# Tuning a minibinder against a LytTR family transcriptional regulator

The target is a LytTR family transcriptional regulator from Spirosoma validum, or possibly one domain of it.

Target sequence: MDTINLPGFSRPILLNDILWLKGEATYTRIYYKDGSYAMVTKPLNYFDQYVVFIRVHRSAIVNSMYVHGIVKDNPRSMKLQLSTGDLIGVSRVYHQLISDMFSSK

Starting binder: EIEKILEEIKEDIESYEKKAKKFIKRMKKASGKSYKIVLKFFILSAIIFLKKLLDDLEELIKEIESQ

All structures and binding outcomes here are computed predictions, and none is measured in an assay.

## The binder's second helix

Problem: The starting binder has no reliable pose on the target. What does alanine in place of its Val38 do to predicted affinity?

Solution: It raises it, and this design becomes the running best. Ala38 makes no consistent target contact, so the gain may be indirect: alanine suits helices better than valine, which branches close to the backbone.

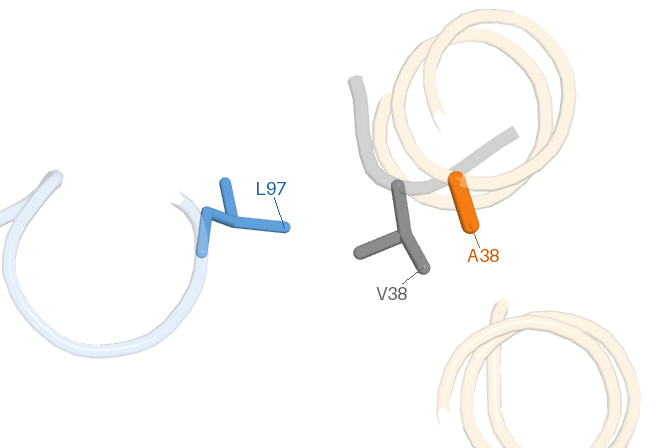
Alanine in place of Val38 near Leu97, with the old side chain gray, the new one orange and the target's residues blue. Only one of the repeated predictions is pictured each time, with dashes for its possible hydrogen bonds; the description keeps to bonds found in a majority of the models.

Problem: The binder's Ile48 rests against the target's Met65. How would you describe the impact of tyrosine in its place?

Solution: Negligible, most likely, so the running best stands. Tyr48 packs against the target's Ser64, Met101 and Phe102 and hydrogen-bonds to the Ser64 backbone. The ring evidently fits, but extra contacts need not improve a prediction.

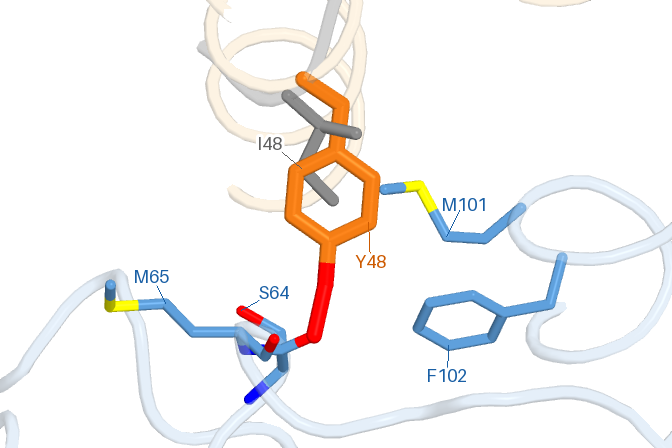
Tyrosine in place of Ile48, with the target's Ser64, Met65, Met101 and Phe102.

Problem: The binder's Leu44 touches the target's Val51, Ser64 and Met101. How does alanine in its place affect the modelled bound state?

Solution: The bound state is stabilised, and Ala44 carries forward. It sits against the target's Ile54, while the binder's Lys19 reaches Phe102 and Ser103 and its Ile47 reaches Ser64. A smaller side chain probably lets the helix settle more comfortably.

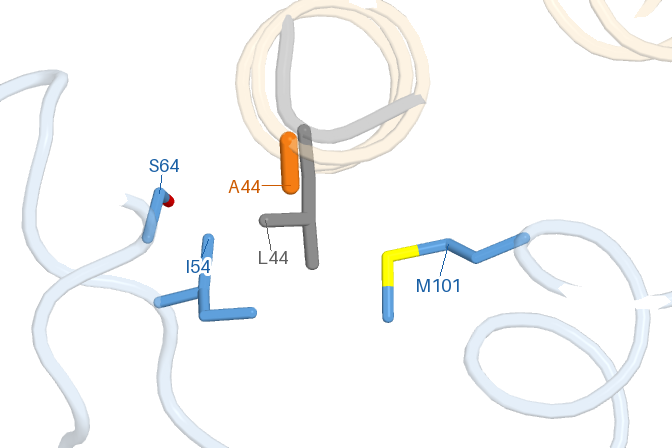
Alanine in place of Leu44, with the old binder laid onto the new pose beside the target's Ile54, Ser64 and Met101.

## Both helices and the loop between them

Problem: On the binder's first helix, Phe23 contacts the target's Asp100 and Met101, while Arg26 lies against Leu97 and forms a salt bridge with Asp100. What do methionine in place of Phe23 and proline in place of Arg26 do to predicted affinity?

Solution: They lower it and are discarded. Neither new residue keeps a stable contact, and new hydrogen bonds from the binder's Ser15 and Lys19 to the target's backbone do not compensate. Proline removes the charge and tends to disrupt helices, though losing the aromatic ring may matter too.

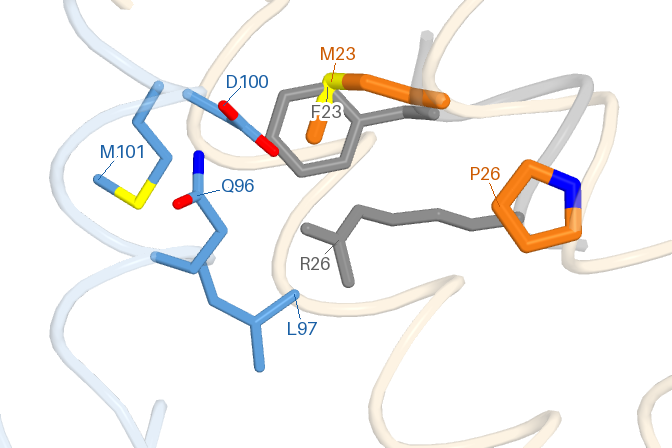
Methionine in place of Phe23 and proline in place of Arg26, near the target's Leu97, Asp100 and Met101.

Problem: The binder's Phe41 nestles against the target's Ile54, Leu97, Ile98 and Met101. Its Ile47 touches Ser64 and Met65, and its Ile48 touches Val67, Met101 and Phe102. What is the impact of methionine in place of Phe41, lysine in place of Ile47 and valine in place of Ile48?

Solution: Strongly negative, most likely, and the running best stays. No reliable pose survives. Removing a ring, adding a charge and shortening a side chain could each spoil this largely hydrophobic contact, and the trial cannot separate them.

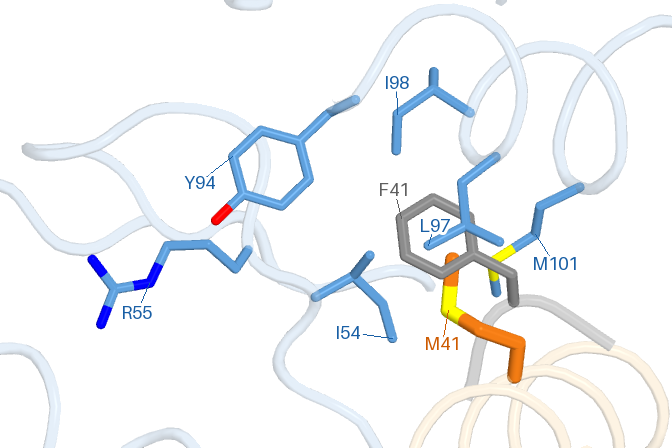
Methionine in place of Phe41, among the target's Ile54, Tyr94, Leu97, Ile98 and Met101.

Problem: The binder's Phe23 meets the target's Asp100 and Met101, Ala44 meets Ile54, and Ile47 meets Ser64 and Met65. How do threonine in place of Phe23, glutamine in place of Ala44 and leucine in place of Ile47 affect the modelled bound state?

Solution: It is destabilised, and none is kept. Gln44 hydrogen-bonds to the backbone of the target's Val51 and Phe53, and Leu47 packs against Val51. Thr23, however, only grazes Asp100, and the binder's Lys22 loses its salt bridge to that residue. A looser first helix or renewed bulk at position 44 may outweigh the new bonds.

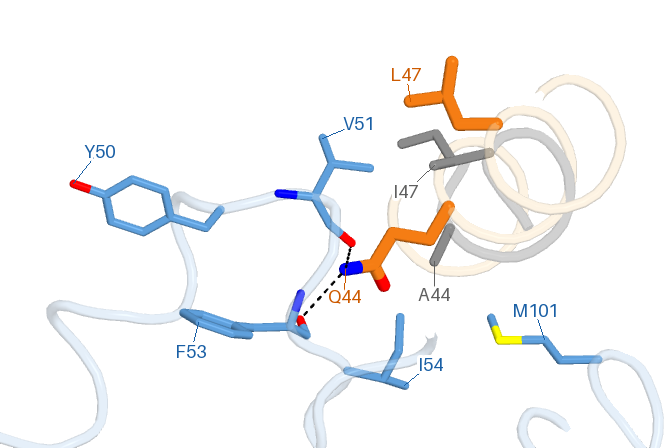
Glutamine in place of Ala44 and leucine in place of Ile47, with the old binder laid onto the new pose near the target's Val51, Phe53 and Ile54.

Problem: Ser31, in the binder's connecting loop, has no lasting target contact. What does glycine in its place do to predicted affinity?

Solution: It lowers it, so serine stays. Gly31 makes no contact either, but the first helix's contacts shift: the binder's Lys19 leaves the target's Phe102, and its Lys22 loses the Asp100 salt bridge. A more flexible loop may hold the helices less firmly.

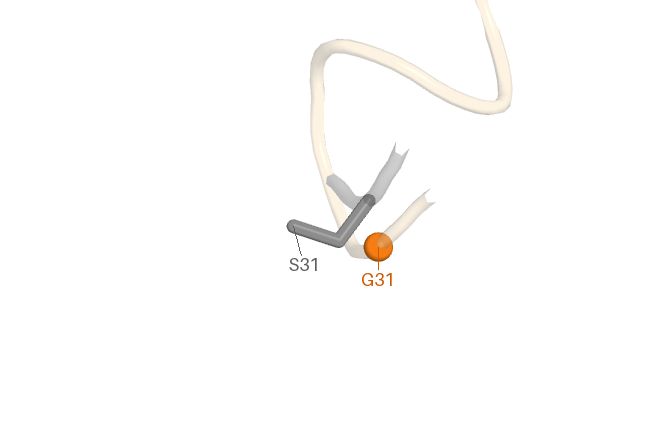
Glycine in place of Ser31, with no target residue close enough to draw.

## The hydrophobic face

Problem: The binder's Ile43 brushes the target's Val51, Ser45 touches Met101, and Ile48 touches Val67, Met101 and Phe102. How would you describe the impact of leucine in place of all three?

Solution: Positive, most likely, and all three join the running best. Leu43 still only brushes Val51, Leu45 lies against Met101, and Leu48 moves to Ser64 and Met65. The binder's Phe41 also reaches the target's Tyr94. Leucine favors helices and offers Met101 a greasier partner than serine, but this trial credits no single mutation.

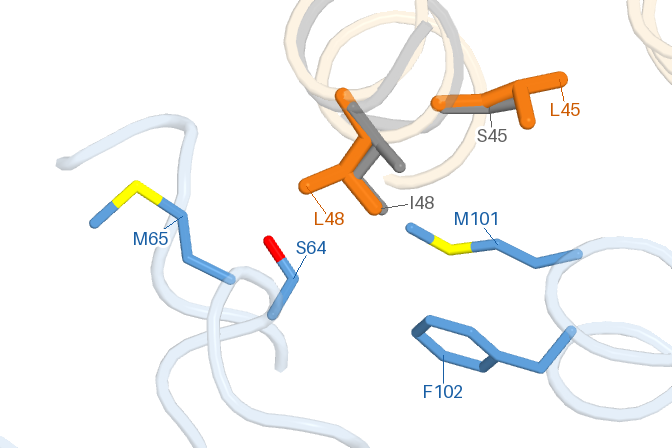
Leucine in place of Ile48 and Ser45, with the old binder laid onto the new pose beside the target's Ser64, Met65, Met101 and Phe102.

Problem: The binder's Leu45 now rests on the target's Met101. How does isoleucine in its place affect the modelled bound state?

Solution: It is severely destabilised, and leucine stays. The design no longer has a dependable pose. Serine and leucine both allow one, so isoleucine's branch next to the backbone may be what this position cannot accommodate.

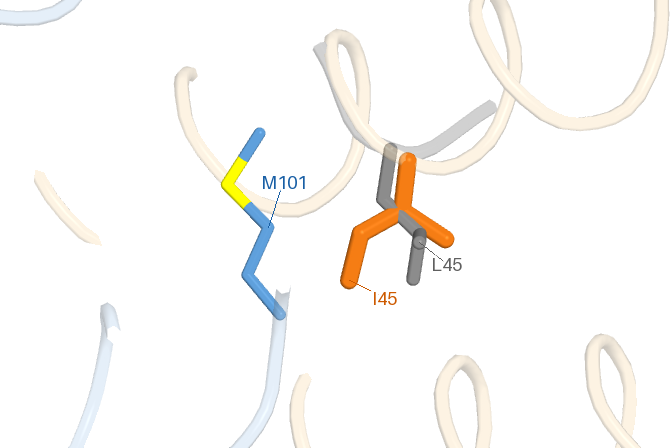
Isoleucine in place of Leu45, beside the target's Met101.

Problem: The binder's Phe41 is surrounded by the target's Ile54, Tyr94, Leu97 and Ile98. What does leucine in its place do to predicted affinity?

Solution: It lowers it sharply, so phenylalanine stays. The pose becomes uncertain, as it does in the trial with methionine here. Being hydrophobic seems insufficient, and this pocket probably needs the size and flat shape of a phenyl ring.

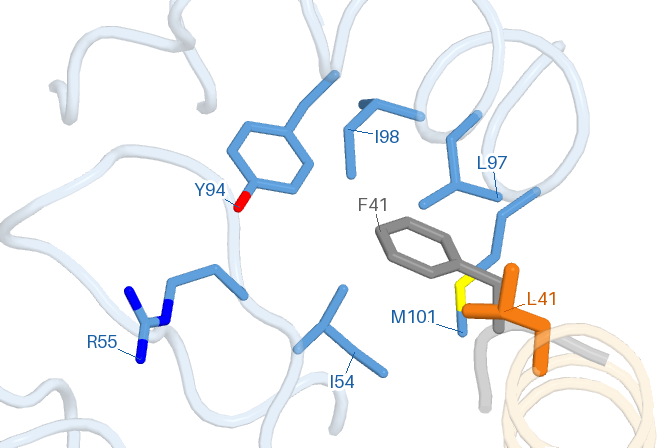
Leucine in place of Phe41, among the target's Ile54, Tyr94, Leu97 and Ile98.

Problem: The binder's Ser34 has no stable target contact, and its Ile47 now just skims the target's Val51 and Val52. What is the impact of glutamate in place of Ser34 and valine in place of Ile47?

Solution: Positive, most likely, and both carry forward. Val47 packs against Val51, while Glu34 makes no consistent contact. The shorter side chain may fit more snugly, or glutamate may steady the start of the second helix, where negative charge is often favorable.

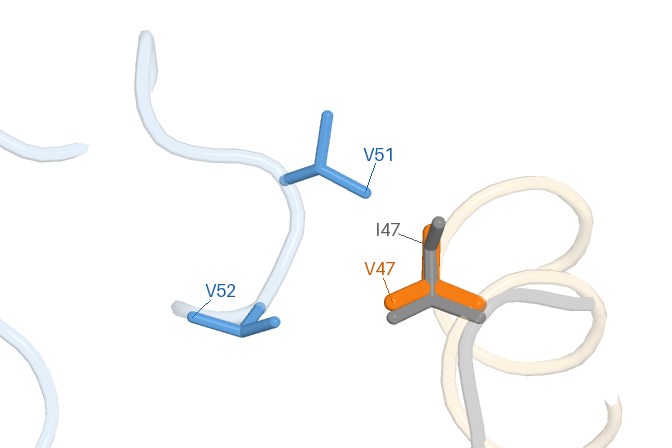
Valine in place of Ile47, beside the target's Val51 and Val52.

## Around the target's Asp100 and Val51

Problem: The binder's Lys22 touches the target's Asp100, Phe23 covers Leu97, Asp100 and Met101, and Arg26 contacts Leu97 and pairs with Asp100. How do tyrosine in place of Lys22, arginine in place of Phe23 and isoleucine in place of Arg26 affect the modelled bound state?

Solution: It is badly destabilised, and all three are dropped. No trustworthy pose remains. The mutations remove two positive charges flanking Asp100 and put one where a ring covered hydrophobic residues, which probably mismatches both kinds of surface.

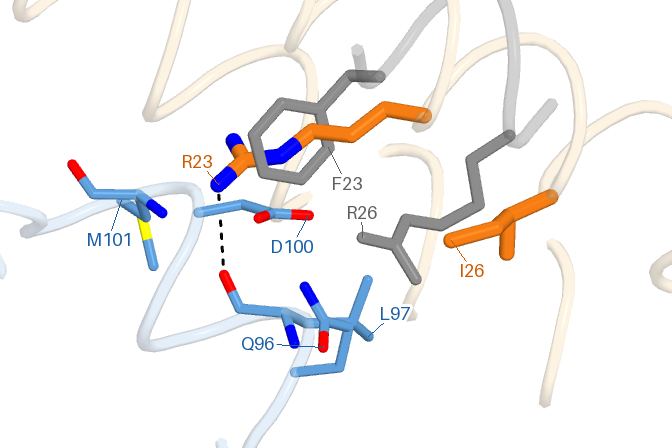
Arginine in place of Phe23 and isoleucine in place of Arg26, near the target's Leu97, Asp100 and Met101.

Problem: The binder's Lys40 touches the target's Val51 and hydrogen-bonds to the backbone of Asp48, Tyr50 and Phe53. Its Phe41 sits against Ile54, Tyr94, Leu97 and Ile98, and its Leu48 against Ser64, Met65 and Met101. What do tyrosine in place of Lys40, tryptophan in place of Phe41 and tyrosine in place of Leu48 do to predicted affinity?

Solution: They lower it greatly, leaving the running best unchanged. Trp41 adds Met101 to its partners and Tyr48 trades Met65 for Phe102, but the binder's Leu45 loses Met101. Tyr40 keeps only the Phe53 hydrogen bond. Because tyrosine at 48 is tolerated in an earlier design, suspicion leans toward the lost lysine bonds or crowding by tryptophan.

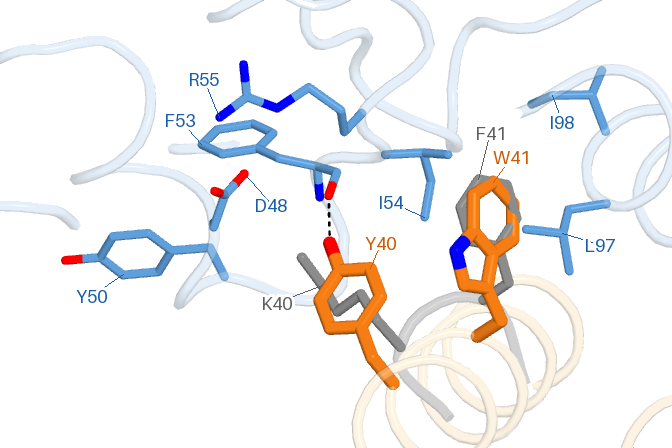
Tryptophan in place of Phe41 and tyrosine in place of Lys40, with the target's Asp48, Tyr50, Phe53, Ile54, Leu97 and Ile98.

## The edges of the interface and beyond

Problem: The binder's Asp55 and Asp56 make no sustained target contact. What is the impact of glutamate in place of Asp55 and asparagine in place of Asp56?

Solution: Negligible, most likely, and they are not adopted. Both new residues also stay clear of the target, which probably explains why these conservative mutations matter little.

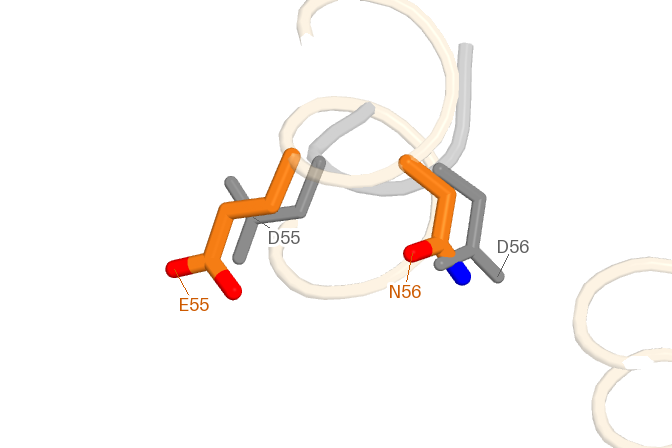
Glutamate in place of Asp55 and asparagine in place of Asp56, with no target residue close enough to draw.

Problem: The binder's Leu43 only grazes the target's Val51. How does isoleucine in its place, the starting residue, affect the modelled bound state?

Solution: It is strongly destabilised, so leucine stays. Ile43 does pack against Val51, but the binder's Val47 loses that contact, Phe41 trades the target's Tyr94 for Met101, and Lys19 loses its backbone bond to Ser103. Isoleucine may nudge the helix out of its best seating, though the contacts hardly explain so large a drop. Leucine matters here, at least in this design.

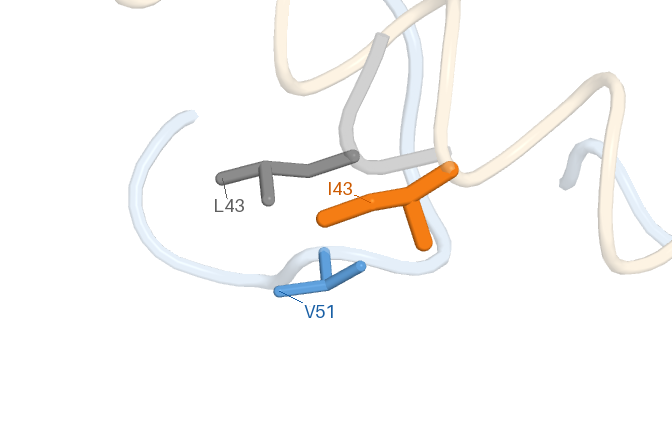
Isoleucine in place of Leu43, beside the target's Val51.

Problem: The binder's Lys18 lightly touches the target's Lys105. What does glutamate in its place do to predicted affinity?

Solution: It leaves it about the same, and the running best stands. Opposite charges might attract, but Glu18 also only skims Lys105, probably too loosely to count.

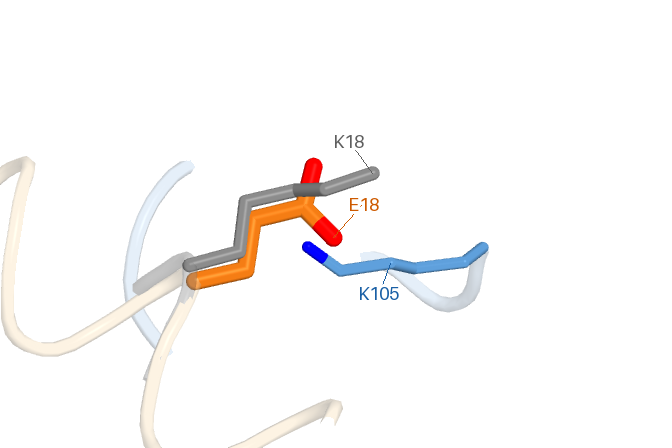
Glutamate in place of Lys18, near the target's Lys105.

Problem: The binder's Glu1 has no regular contact with the target. How would you describe the impact of methionine in its place?

Solution: Negligible, most likely, so glutamate stays. Met1 finds no partner either, as is plausible for a chain end away from the interface.

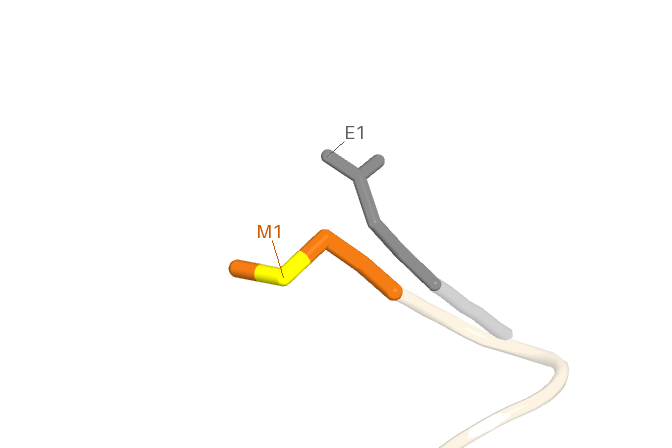
Methionine in place of Glu1, with no target residue close enough to draw.

Problem: Ala20, in the binder's first helix, makes no stable target contact. How does serine in its place affect the modelled bound state?

Solution: It is essentially unaltered, and alanine stays. Ser20 does not engage the target, although the binder's Phe41 picks up Met101. One small side chain seems about as good as the other.

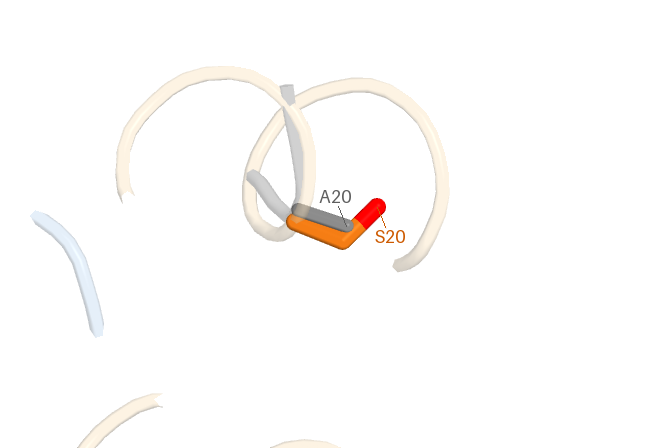
Serine in place of Ala20, with no target residue close enough to draw.

## What the target wants

The best design overall carries Glu34, Ala38, Leu43, Ala44, Leu45, Val47 and Leu48. It has a confidently modelled interface and is predicted to bind far better than the start.

Final binder: EIEKILEEIKEDIESYEKKAKKFIKRMKKASGKEYKIALKFFLALAVLFLKKLLDDLEELIKEIESQ

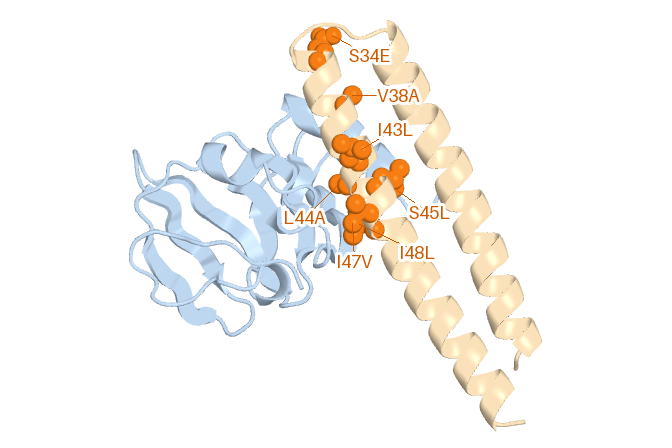
The whole final complex, with the target pale blue, the binder pale orange and side chains that differ from the start as orange spheres.

On the binder's second helix, the predictions favor Phe41 in the pocket formed by the target's Ile54, Tyr94, Leu97 and Ile98. Beside it, Lys40 hydrogen-bonds to the backbone of the target's Asp48, Tyr50 and Phe53. Aliphatic side chains complete this face: Leu45 on the target's Met101, Val47 on Val51, Leu48 on Ser64, Met65 and Met101, and the stem of Lys51 on Met65. Small alanines are favored at binder positions 38 and 44, and leucine at 43.

On the first helix, they favor Phe23 over the target's Leu97 and Met101, flanked by Lys22 and Arg26 at Asp100, with Lys19 bonding to the backbone of Met101 and Ser103. Support for these residues comes from contacts and combined mutations only.

The predictions argue against leucine at binder position 41, isoleucine at 43 or 45, and glycine at 31. They also disfavor stripping away the ring and charges at 22, 23 and 26, or crowding the second helix with several large aromatics at once.